User: An arginine projects from a helix in the middle of this site on nuclear apoptosis-inducing factor 1, from Mollusca. How does a minibinder meet it?

Target sequence: MASECSESVSDASLKIKKPNWTELEKKILVEEVHLREGSLFGKFKGAGGGKIAKDVAWREVAQAVNGSSGSGILRTSGEAAKQYSNLKQRAKGKLSESKRPKTGGGPKPPSPTPVELSIL

Starting binder: SSEEFQRAKERFIRALDKIFSEYSDMVESVSKKARALVKELRKQGRKEEAKRVRKEGIKAQYRILDLSEAIFILRFYVNQLQ

Computed backbone of the complex, before any changes:
């Protein structure tokens, strides 16, 4: 009874999942963000014009991903920004874990992937 | 022919890329001109007029960005055609 009702409803509320980003999409994403770091993360963020320049830059990043990946999946500028943020947080987390002194048991956490290292 | 189709498709994509670039230029032009006018109005002590120009300038830029997004989406689907 419980598995029929509660967990099924929970899954339905998670929305339709988009396909995962391929490694090629991630590679292009990081490269294109790197080319535009000034517009995306630079000192112009605080001005009203800085927000628009940032939005333009994210659109250009998404266009490059969509034009180069061959995935057939349209990635929006918002999805590109979110994916980049996720990749950066994973890379930082993995790097921090690799620096932690060896204490207690458990398996060693995975090292950052080449794409994750390119962010840092 | 299939070659004629591919050439037409490529011409259309190039036209869309030009339109996309023109919208990007328009956003920058509106931004620069609005900022210059705001600066002049503030220099004259016309603060409420400066606020209006700044606000409407930002709105105009976002409308242009919305059109530019539509061009980007069209380009994506045209590029998928065989």
């Amino acid at each position: 009874m419980a598995s029929e009702c509660s967990e099924s409803v929970s899954d339905a509320s998670l929305k339709i999942k988009k396909p995962n980003w391929t490694e090629l999409e991630k590679k292009i994403l990081v490269e294109e963000v790197h080319l535009r770091e000034g517009s995306l993360f630079g000192k112009f963020k605080g001005a009203g014009g800085g927000k628009i320049a940032k939005d333009v830059a994210w659109r250009e990043v998404a266009q490059a991903v969509n034009g180069s990946s061959g995935s057939g999946i349209l990635r929006t500028s918002g999805e590109a920004a979110k994916q980049y943020s996720n990749l950066k947080q994973r890379a930082k987390g993995k790097l921090s874990e690799s620096k932690r002194p060896k204490t207690g048991g458990g398996p060693k956490p995975p090292s950052p992937t080449p794409v994750e290292l390119s962010i840092l | 022919s299939s070659e004629e189709f591919q050439r037409a498709k490529e011409r259309f994509i190039r036209a869309l890329d030009k339109i996309f670039s023109e919208y990007s230029d328009m956003v920058e032009s509106v931004s620069k001109k609005a900022r210059a006018l705001v600066k002049e109005l503030r220099k004259q002590g016309r603060k409420e007029e400066a606020k209006r120009v700044r606000k409407e300038g930002i709105k105009a830029q976002y409308r242009i960005l919305d059109l530019s997004e539509a061009i980007f989406i069209l380009r994506f689907y045209v590029n998928q055609l065989q």

Model: Mainly with its second helix, where Leu65 makes a backbone hydrogen bond to that arginine, the target's Arg59. On one side, the binder's Gln61 and Tyr62 rest against target Ile52; on the other, its Phe72 and Phe76 cover Asn66 and Leu74. All structures and effects of sequence changes here are inferred from computer predictions, not measured. Each replacement is in the binder, and each variant is compared with the best design so far, the reference.

User: What's the verdict on glutamate 69 to aspartate with isoleucine 71 to valine?

Model: Favourable: predicted binding improves, and this becomes the reference. Glu69 only grazes the target's Arg59, whereas the shorter Asp69 forms a salt bridge with it, plausibly because its charge is better placed. Position 71 has no lasting contact either way. The binder's Asp17 also gains a hydrogen bond to target Gln63, while Leu65 loses its backbone bond.

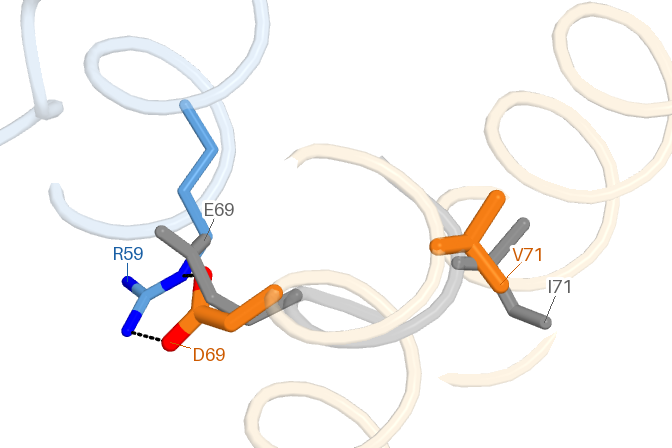
Glutamate 69 to aspartate and isoleucine 71 to valine, with old side chains gray, new ones orange and target Arg59 blue. Only one of the repeated predictions is pictured each time, with dashes for its possible hydrogen bonds; a bond that most other predictions lack is treated as absent in the text.

User: Is phenylalanine 20 to glutamate with leucine 65 to tryptophan expected to raise or lower affinity?

Model: Expected to lower it sharply, with no reliable binding arrangement. Phe20, on the first helix, lies against the target's Arg59, Glu60 and Gln63, and Leu65 against Val56 and Arg59. Glutamate could repel Glu60, and tryptophan could crowd Val56.

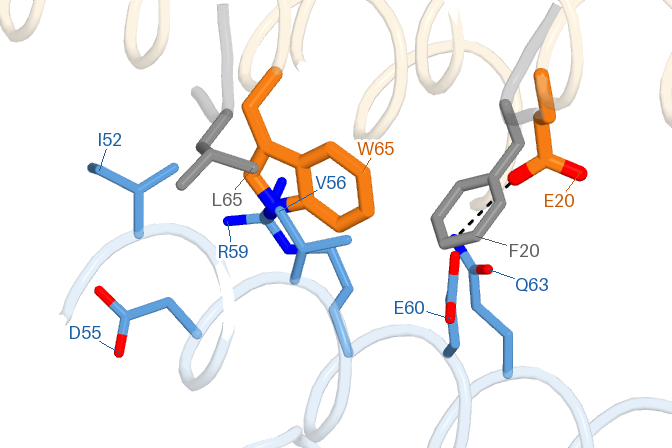
Leucine 65 to tryptophan and phenylalanine 20 to glutamate, near target Val56, Arg59, Glu60 and Gln63.

User: Should I prioritize glutamine 61 to methionine with tyrosine 62 to lysine?

Model: Yes; predicted binding rises, making this the reference. Both positions still touch target Ile52, whose hydrocarbon should suit methionine. Lys62 trades tyrosine's hydrogen bonds to the target's Lys51 and Asp55 for a salt bridge with Asp55, despite Lys51's like charge nearby.

The binder also shifts: its Asp66 pairs with Arg59, Leu65 regains its backbone bond and Ile73 meets target Leu74, while the first helix loses some contact. Neither replacement can take sole credit.

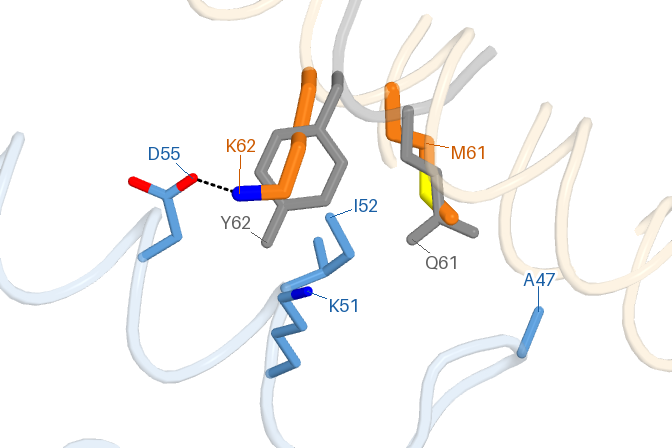
Tyrosine 62 to lysine and glutamine 61 to methionine, near target Lys51, Ile52 and Asp55.

User: How do aspartate 69 to tyrosine and phenylalanine 72 to serine fare together?

Model: Very unfavourably, with much weaker predicted binding and no credible placement. Tyrosine cannot supply Asp69's charge to the target's Arg59, and serine offers little of the surface Phe72 lays over Gln63 and Asn66.

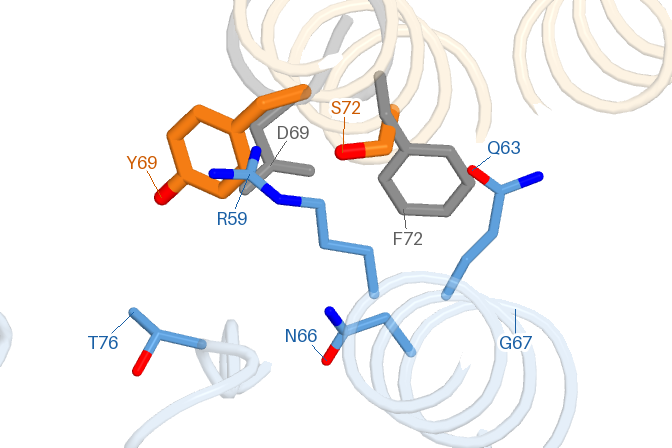
Aspartate 69 to tyrosine and phenylalanine 72 to serine, near target Arg59, Gln63 and Asn66.

User: Would serine 24 to proline with isoleucine 73 to leucine enhance or reduce affinity?

Model: It is expected to reduce it greatly, leaving the complex uncertain. Ser24 has no stable contact, but proline tends to break helices and may distort the first. Leucine might also fit target Leu74 differently from Ile73.

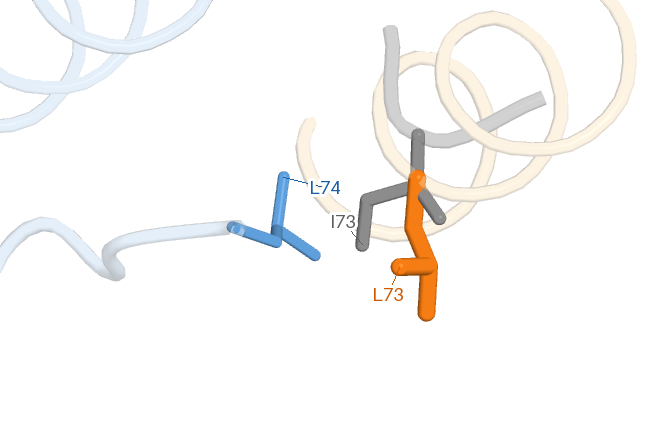
Isoleucine 73 to leucine, beside target Leu74.

User: Does phenylalanine 72 to alanine with glutamine 80 to arginine deserve priority?

Model: Not particularly; predicted binding is about unchanged, so the reference stays. Ala72 merely brushes the target, while Arg80 reaches further than glutamine and hydrogen-bonds to the backbone of target Gly72. The first helix recovers contacts, but Asp66's salt bridge, Leu65's backbone bond and Lys62's packing disappear. Gains and losses may cancel.

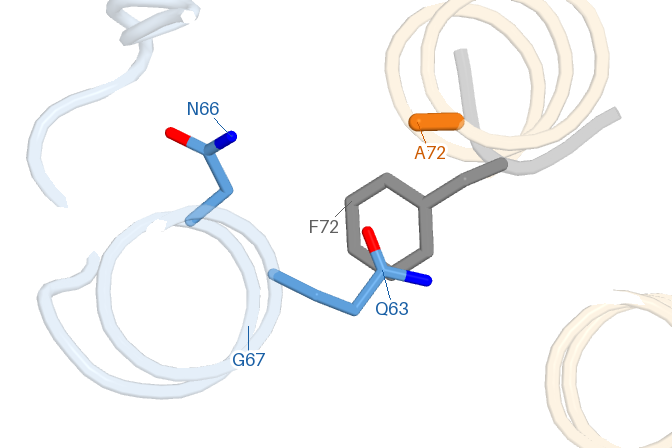
Phenylalanine 72 to alanine, near target Gln63, Asn66 and Gly67.

User: What's the verdict on isoleucine 58 to arginine, lysine 62 to alanine and aspartate 66 to arginine?

Model: Strongly unfavourable for predicted binding, with no dependable structure. Ile58's nonpolar contact with target Gly48 and Ile52 gives way to a charged group. The partners of target Asp55 and Arg59 go too, and Arg66 would probably repel Arg59.

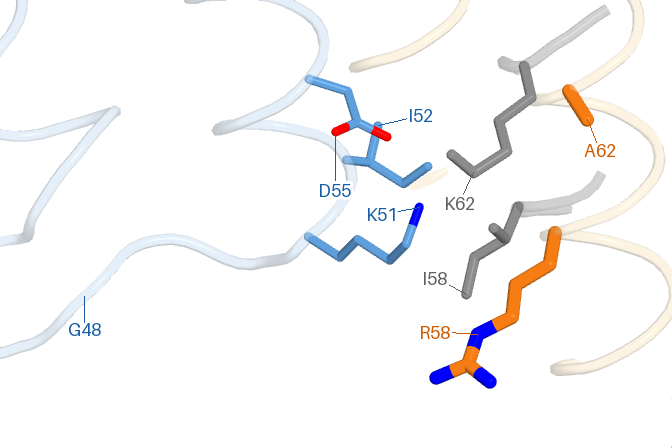
Lysine 62 to alanine and isoleucine 58 to arginine, near target Gly48, Ile52 and Asp55.

User: Which way should affinity move with arginine 35 to isoleucine, leucine 65 to valine and phenylalanine 72 to leucine?

Model: Far down, in the prediction, and the binder finds no clear position. Arg35 has no regular target contact. Valine may be too short to fill Leu65's place against target Val56 and Arg59. Shrinking position 72 is a less obvious cause, given the alanine variant.

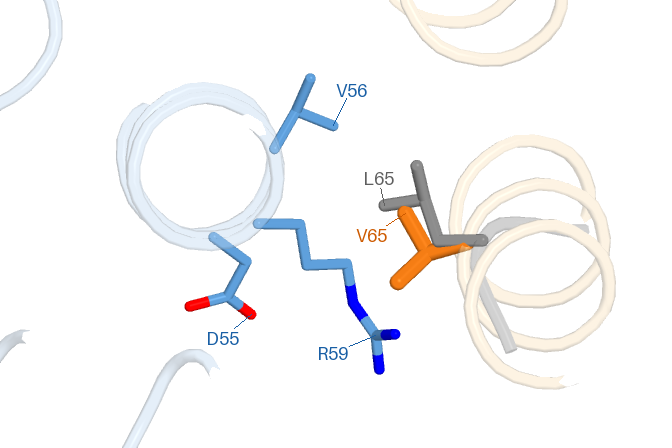
Leucine 65 to valine, near target Asp55, Val56 and Arg59.

User: Should I prioritize phenylalanine 20 to lysine, arginine 35 to glycine and leucine 65 to isoleucine?

Model: No; predicted binding falls. Lys20 hydrogen-bonds to target Gln63 where phenylalanine packs. Ile65 keeps contact with Val56 and Arg59 and adds Ile52, but lacks the backbone bond. Gly35, still away from the target, could loosen its helix.

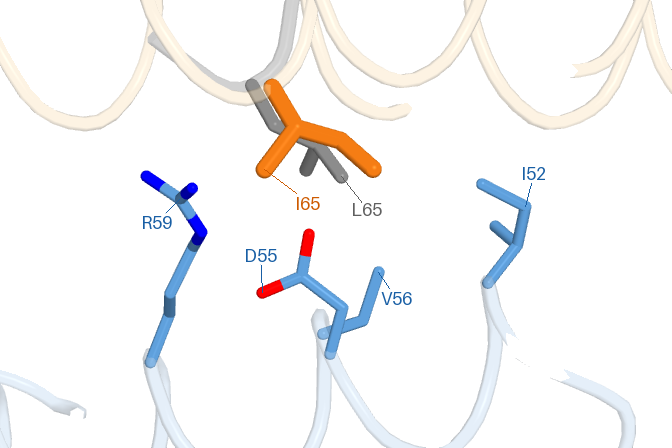
Leucine 65 to isoleucine, near target Ile52, Val56 and Arg59.

User: What about methionine 26 to glutamine, glutamate 48 to lysine and isoleucine 73 to threonine?

Model: Favourable: modelled binding improves, and all three enter the reference. Thr73 touches target Leu74 just as isoleucine does, and positions 26 and 48 stay out of steady contact. The contacts don't explain this gain.

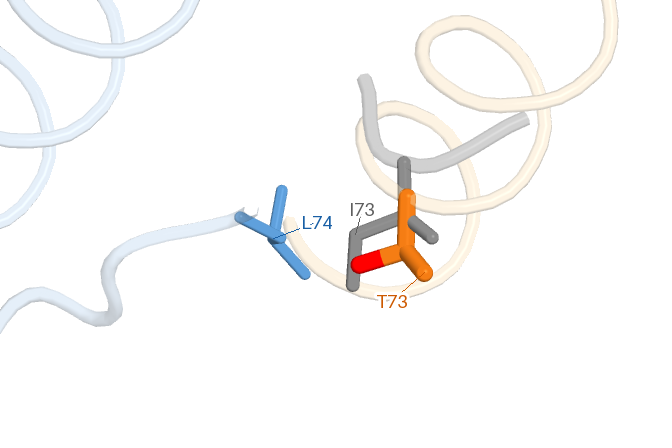
Isoleucine 73 to threonine, beside target Leu74.

User: Are methionine 61 to glutamine, alanine 70 to proline and phenylalanine 72 to tyrosine expected to enhance or reduce affinity?

Model: Expected to reduce it heavily, with no trustworthy arrangement. Met61 packs against target Ile52, and Phe72 against Gln63 and Asn66. Ala70 has no steady contact, but proline there could kink the helix carrying most of the interface.

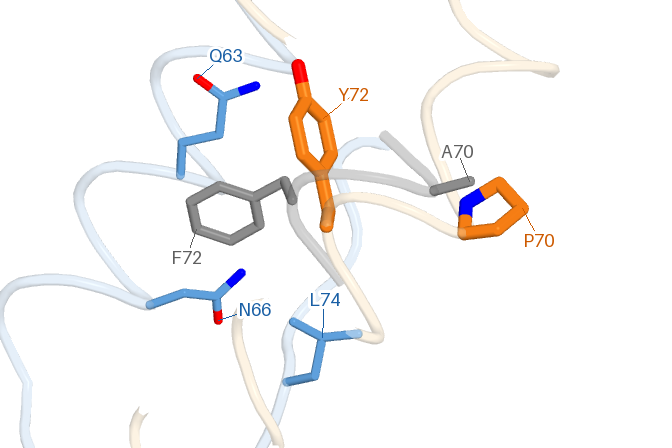
Phenylalanine 72 to tyrosine and alanine 70 to proline, overlaid on the reference pose near target Gln63, Asn66 and Leu74.

User: Is methionine 61 to glutamine with phenylalanine 72 to tyrosine, without the proline, worth prioritizing?

Model: No; predicted binding still falls steeply, although a defined complex returns. Gln61 touches target Ile52, and Tyr72 adds a hydrogen bond to Gln63's backbone and contact with Leu74. However, the binder shifts and Asp69 stops packing against Arg59. So proline cannot be the whole problem, and an added hydrogen bond guarantees nothing.

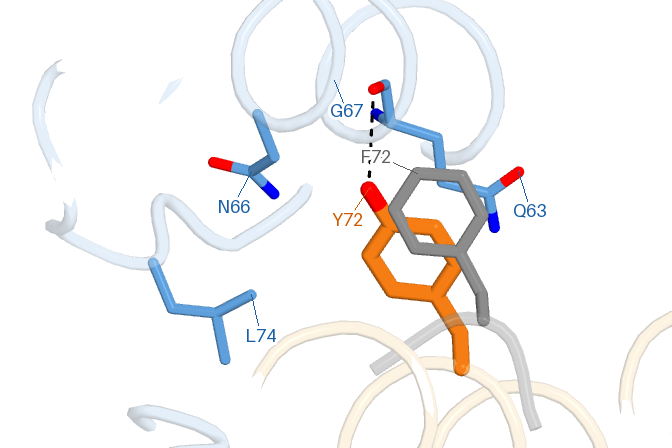
Phenylalanine 72 to tyrosine, near target Gln63, Asn66, Gly67 and Leu74.

User: What's the verdict on leucine 65 to histidine, phenylalanine 76 to leucine and tyrosine 77 to tryptophan?

Model: Very unfavourable: predicted binding is far weaker and the placement unresolved. Histidine brings a polar ring to target Val56. Leucine may not span Phe76's patch of Asn66, Gly72, Ile73 and Leu74, and tryptophan adds bulk where Tyr77 just skims Leu74.

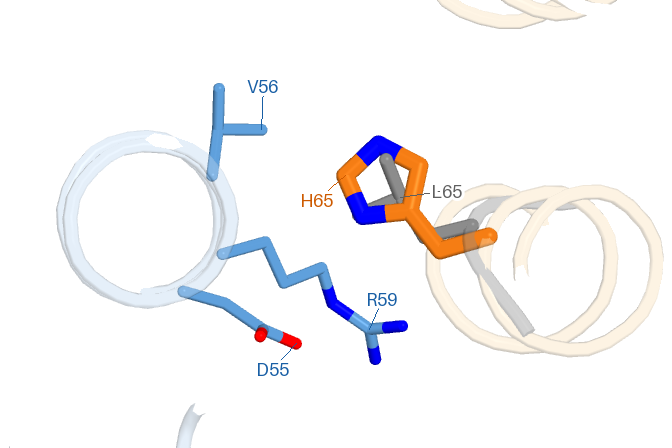
Leucine 65 to histidine, overlaid on the reference pose near target Asp55, Val56 and Arg59.

User: Would isoleucine 58 to threonine, aspartate 69 to serine and phenylalanine 72 to valine help or hurt affinity?

Model: They are expected to hurt it badly, and no convincing complex emerges. Serine gives up the salt bridge to target Arg59, while threonine and valine offer less surface to Ile52 and Gln63, respectively. The losses may add up.

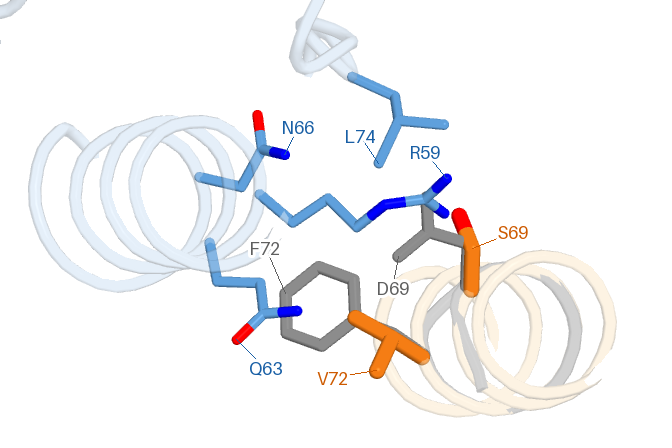
Phenylalanine 72 to valine and aspartate 69 to serine, overlaid on the reference pose near target Arg59, Gln63 and Asn66.

User: Should I prioritize leucine 65 to phenylalanine with aspartate 69 to glutamate?

Model: No; predicted binding drops a long way, without a settled position. Both residues contact target Arg59 in the reference. Glutamate keeps the charge but makes little contact in the starting design, and phenylalanine's rigid ring may fit poorly beside Val56.

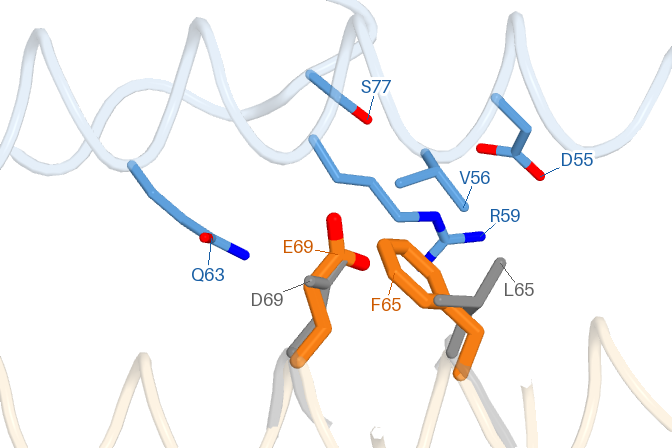
Leucine 65 to phenylalanine and aspartate 69 to glutamate, overlaid on the reference pose near target Val56 and Arg59.

User: How does leucine 65 to tryptophan with phenylalanine 76 to leucine fare?

Model: Very unfavourably, with far weaker computed binding and an uncertain structure. This enlarges the side chain against target Val56 and Arg59 and shrinks the one against the loop bearing Leu74. Either could spoil the fit.

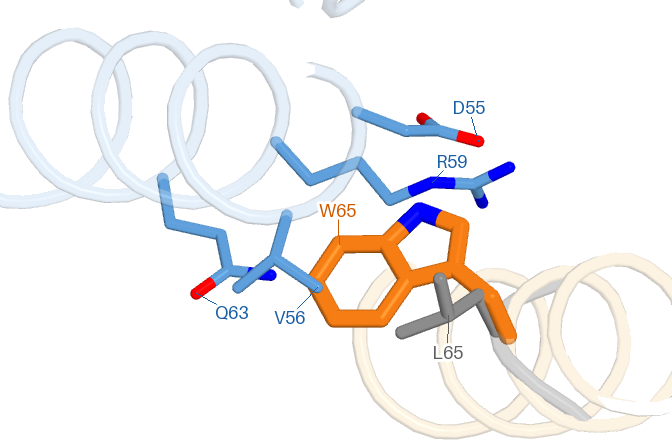
Leucine 65 to tryptophan, overlaid on the reference pose near target Val56, Arg59 and Gln63.

User: Is leucine 65 to phenylalanine with aspartate 69 to threonine and phenylalanine 72 to methionine likely to enhance or reduce affinity?

Model: Expected to reduce it drastically; the binder cannot be placed with confidence. Target Arg59 would lose an acidic partner and face a bulkier neighbour, while flexible methionine replaces the ring on Gln63 and Asn66.

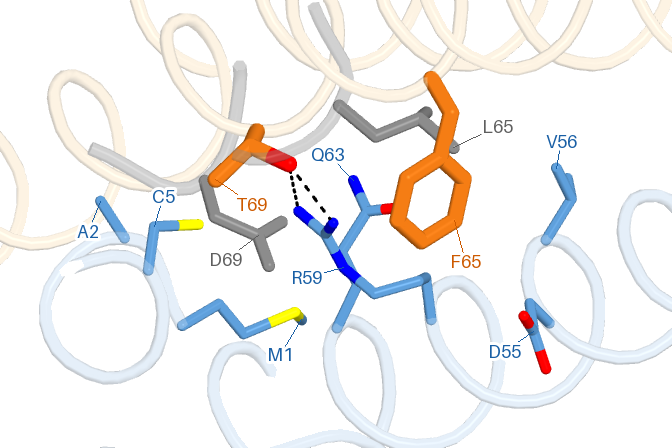
Leucine 65 to phenylalanine and aspartate 69 to threonine, with target residues including Val56, Arg59 and Gln63.

User: Do serine 21 to alanine, serine 24 to lysine and phenylalanine 72 to tyrosine merit priority?

Model: Yes; predicted binding rises, and this becomes the reference. Lys24 reaches target Glu60 for a salt bridge that serine cannot make. Ala21, like Ser21, has no steady contact, though alanine favours helices. Tyr72 again bonds to Gln63's backbone and packs on Gln63, Asn66 and Leu74.

Since tyrosine also appears in much poorer variants, its value may depend on its company. Here Met61 is retained, but no replacement is tested alone.

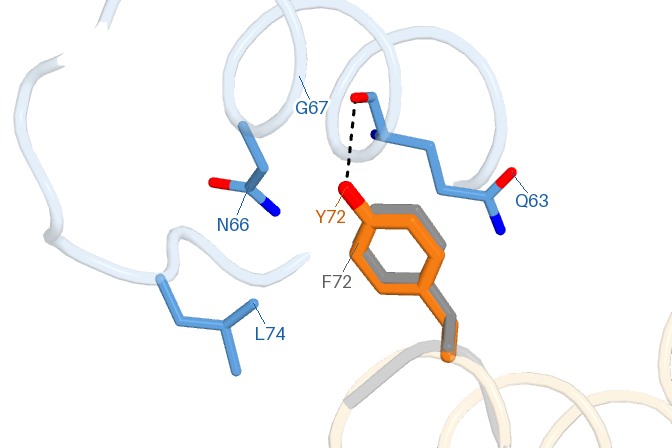
Phenylalanine 72 to tyrosine, near target Gln63, Asn66, Gly67 and Leu74.

User: What's the verdict on arginine 54 to glutamate, leucine 65 to tyrosine and tyrosine 72 to glutamate?

Model: Strongly unfavourable, with much weaker predicted binding and no reliable arrangement. Arg54 lies against target Ala47 and Gly48, which shorter glutamate may not reach. Position 65 again puts a ring by Val56, and position 72 loses its ring and hydroxyl at Gln63.

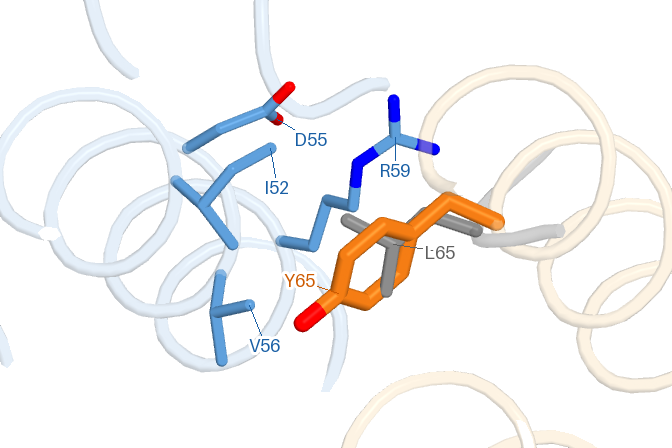
Leucine 65 to tyrosine, overlaid on the reference pose near target Ile52, Val56 and Arg59.

User: Which design is best overall?

Model: The variant that adds Ala21, Lys24 and Tyr72. It also carries Gln26, Lys48, Met61, Lys62, Asp69, Val71 and Thr73. Its modelled interface is confident, and its predicted binding far exceeds the starting design's.

Final binder: SSEEFQRAKERFIRALDKIFAEYKDQVESVSKKARALVKELRKQGRKKEAKRVRKEGIKAMKRILDLSDAVYTLRFYVNQLQ

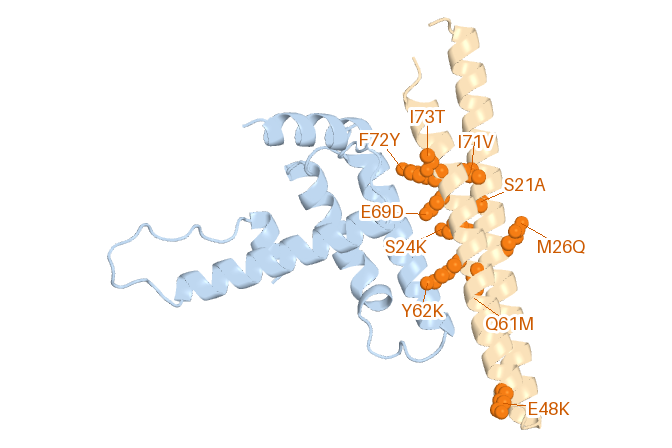
The final complex, with the target pale blue, the binder pale orange and side chains that differ from the start as orange spheres.

User: What does this target want from a binder?

Model: The predictions favour aspartates at binder positions 66 and 69 to pair with target Arg59, and leucine at 65 against Val56 and Arg59. Around target Ile52, they favour the hydrocarbon of Ile58, Met61 and Lys62, with Arg54 against the neighbouring loop.

At the other end, Phe76 and Thr73 meet target Leu74. Tyrosine at 72 can both pack and hydrogen-bond at Gln63, though alanine is tolerated there alongside Arg80. From the first helix, Phe20 covers Gln63 and Lys24 pairs with Glu60.

The predictions argue against proline in either helix, removing the aspartates, shrinking Phe76 or replacing Leu65, especially with a ring. Every variant changes several residues, so these preferences are inferences from combinations.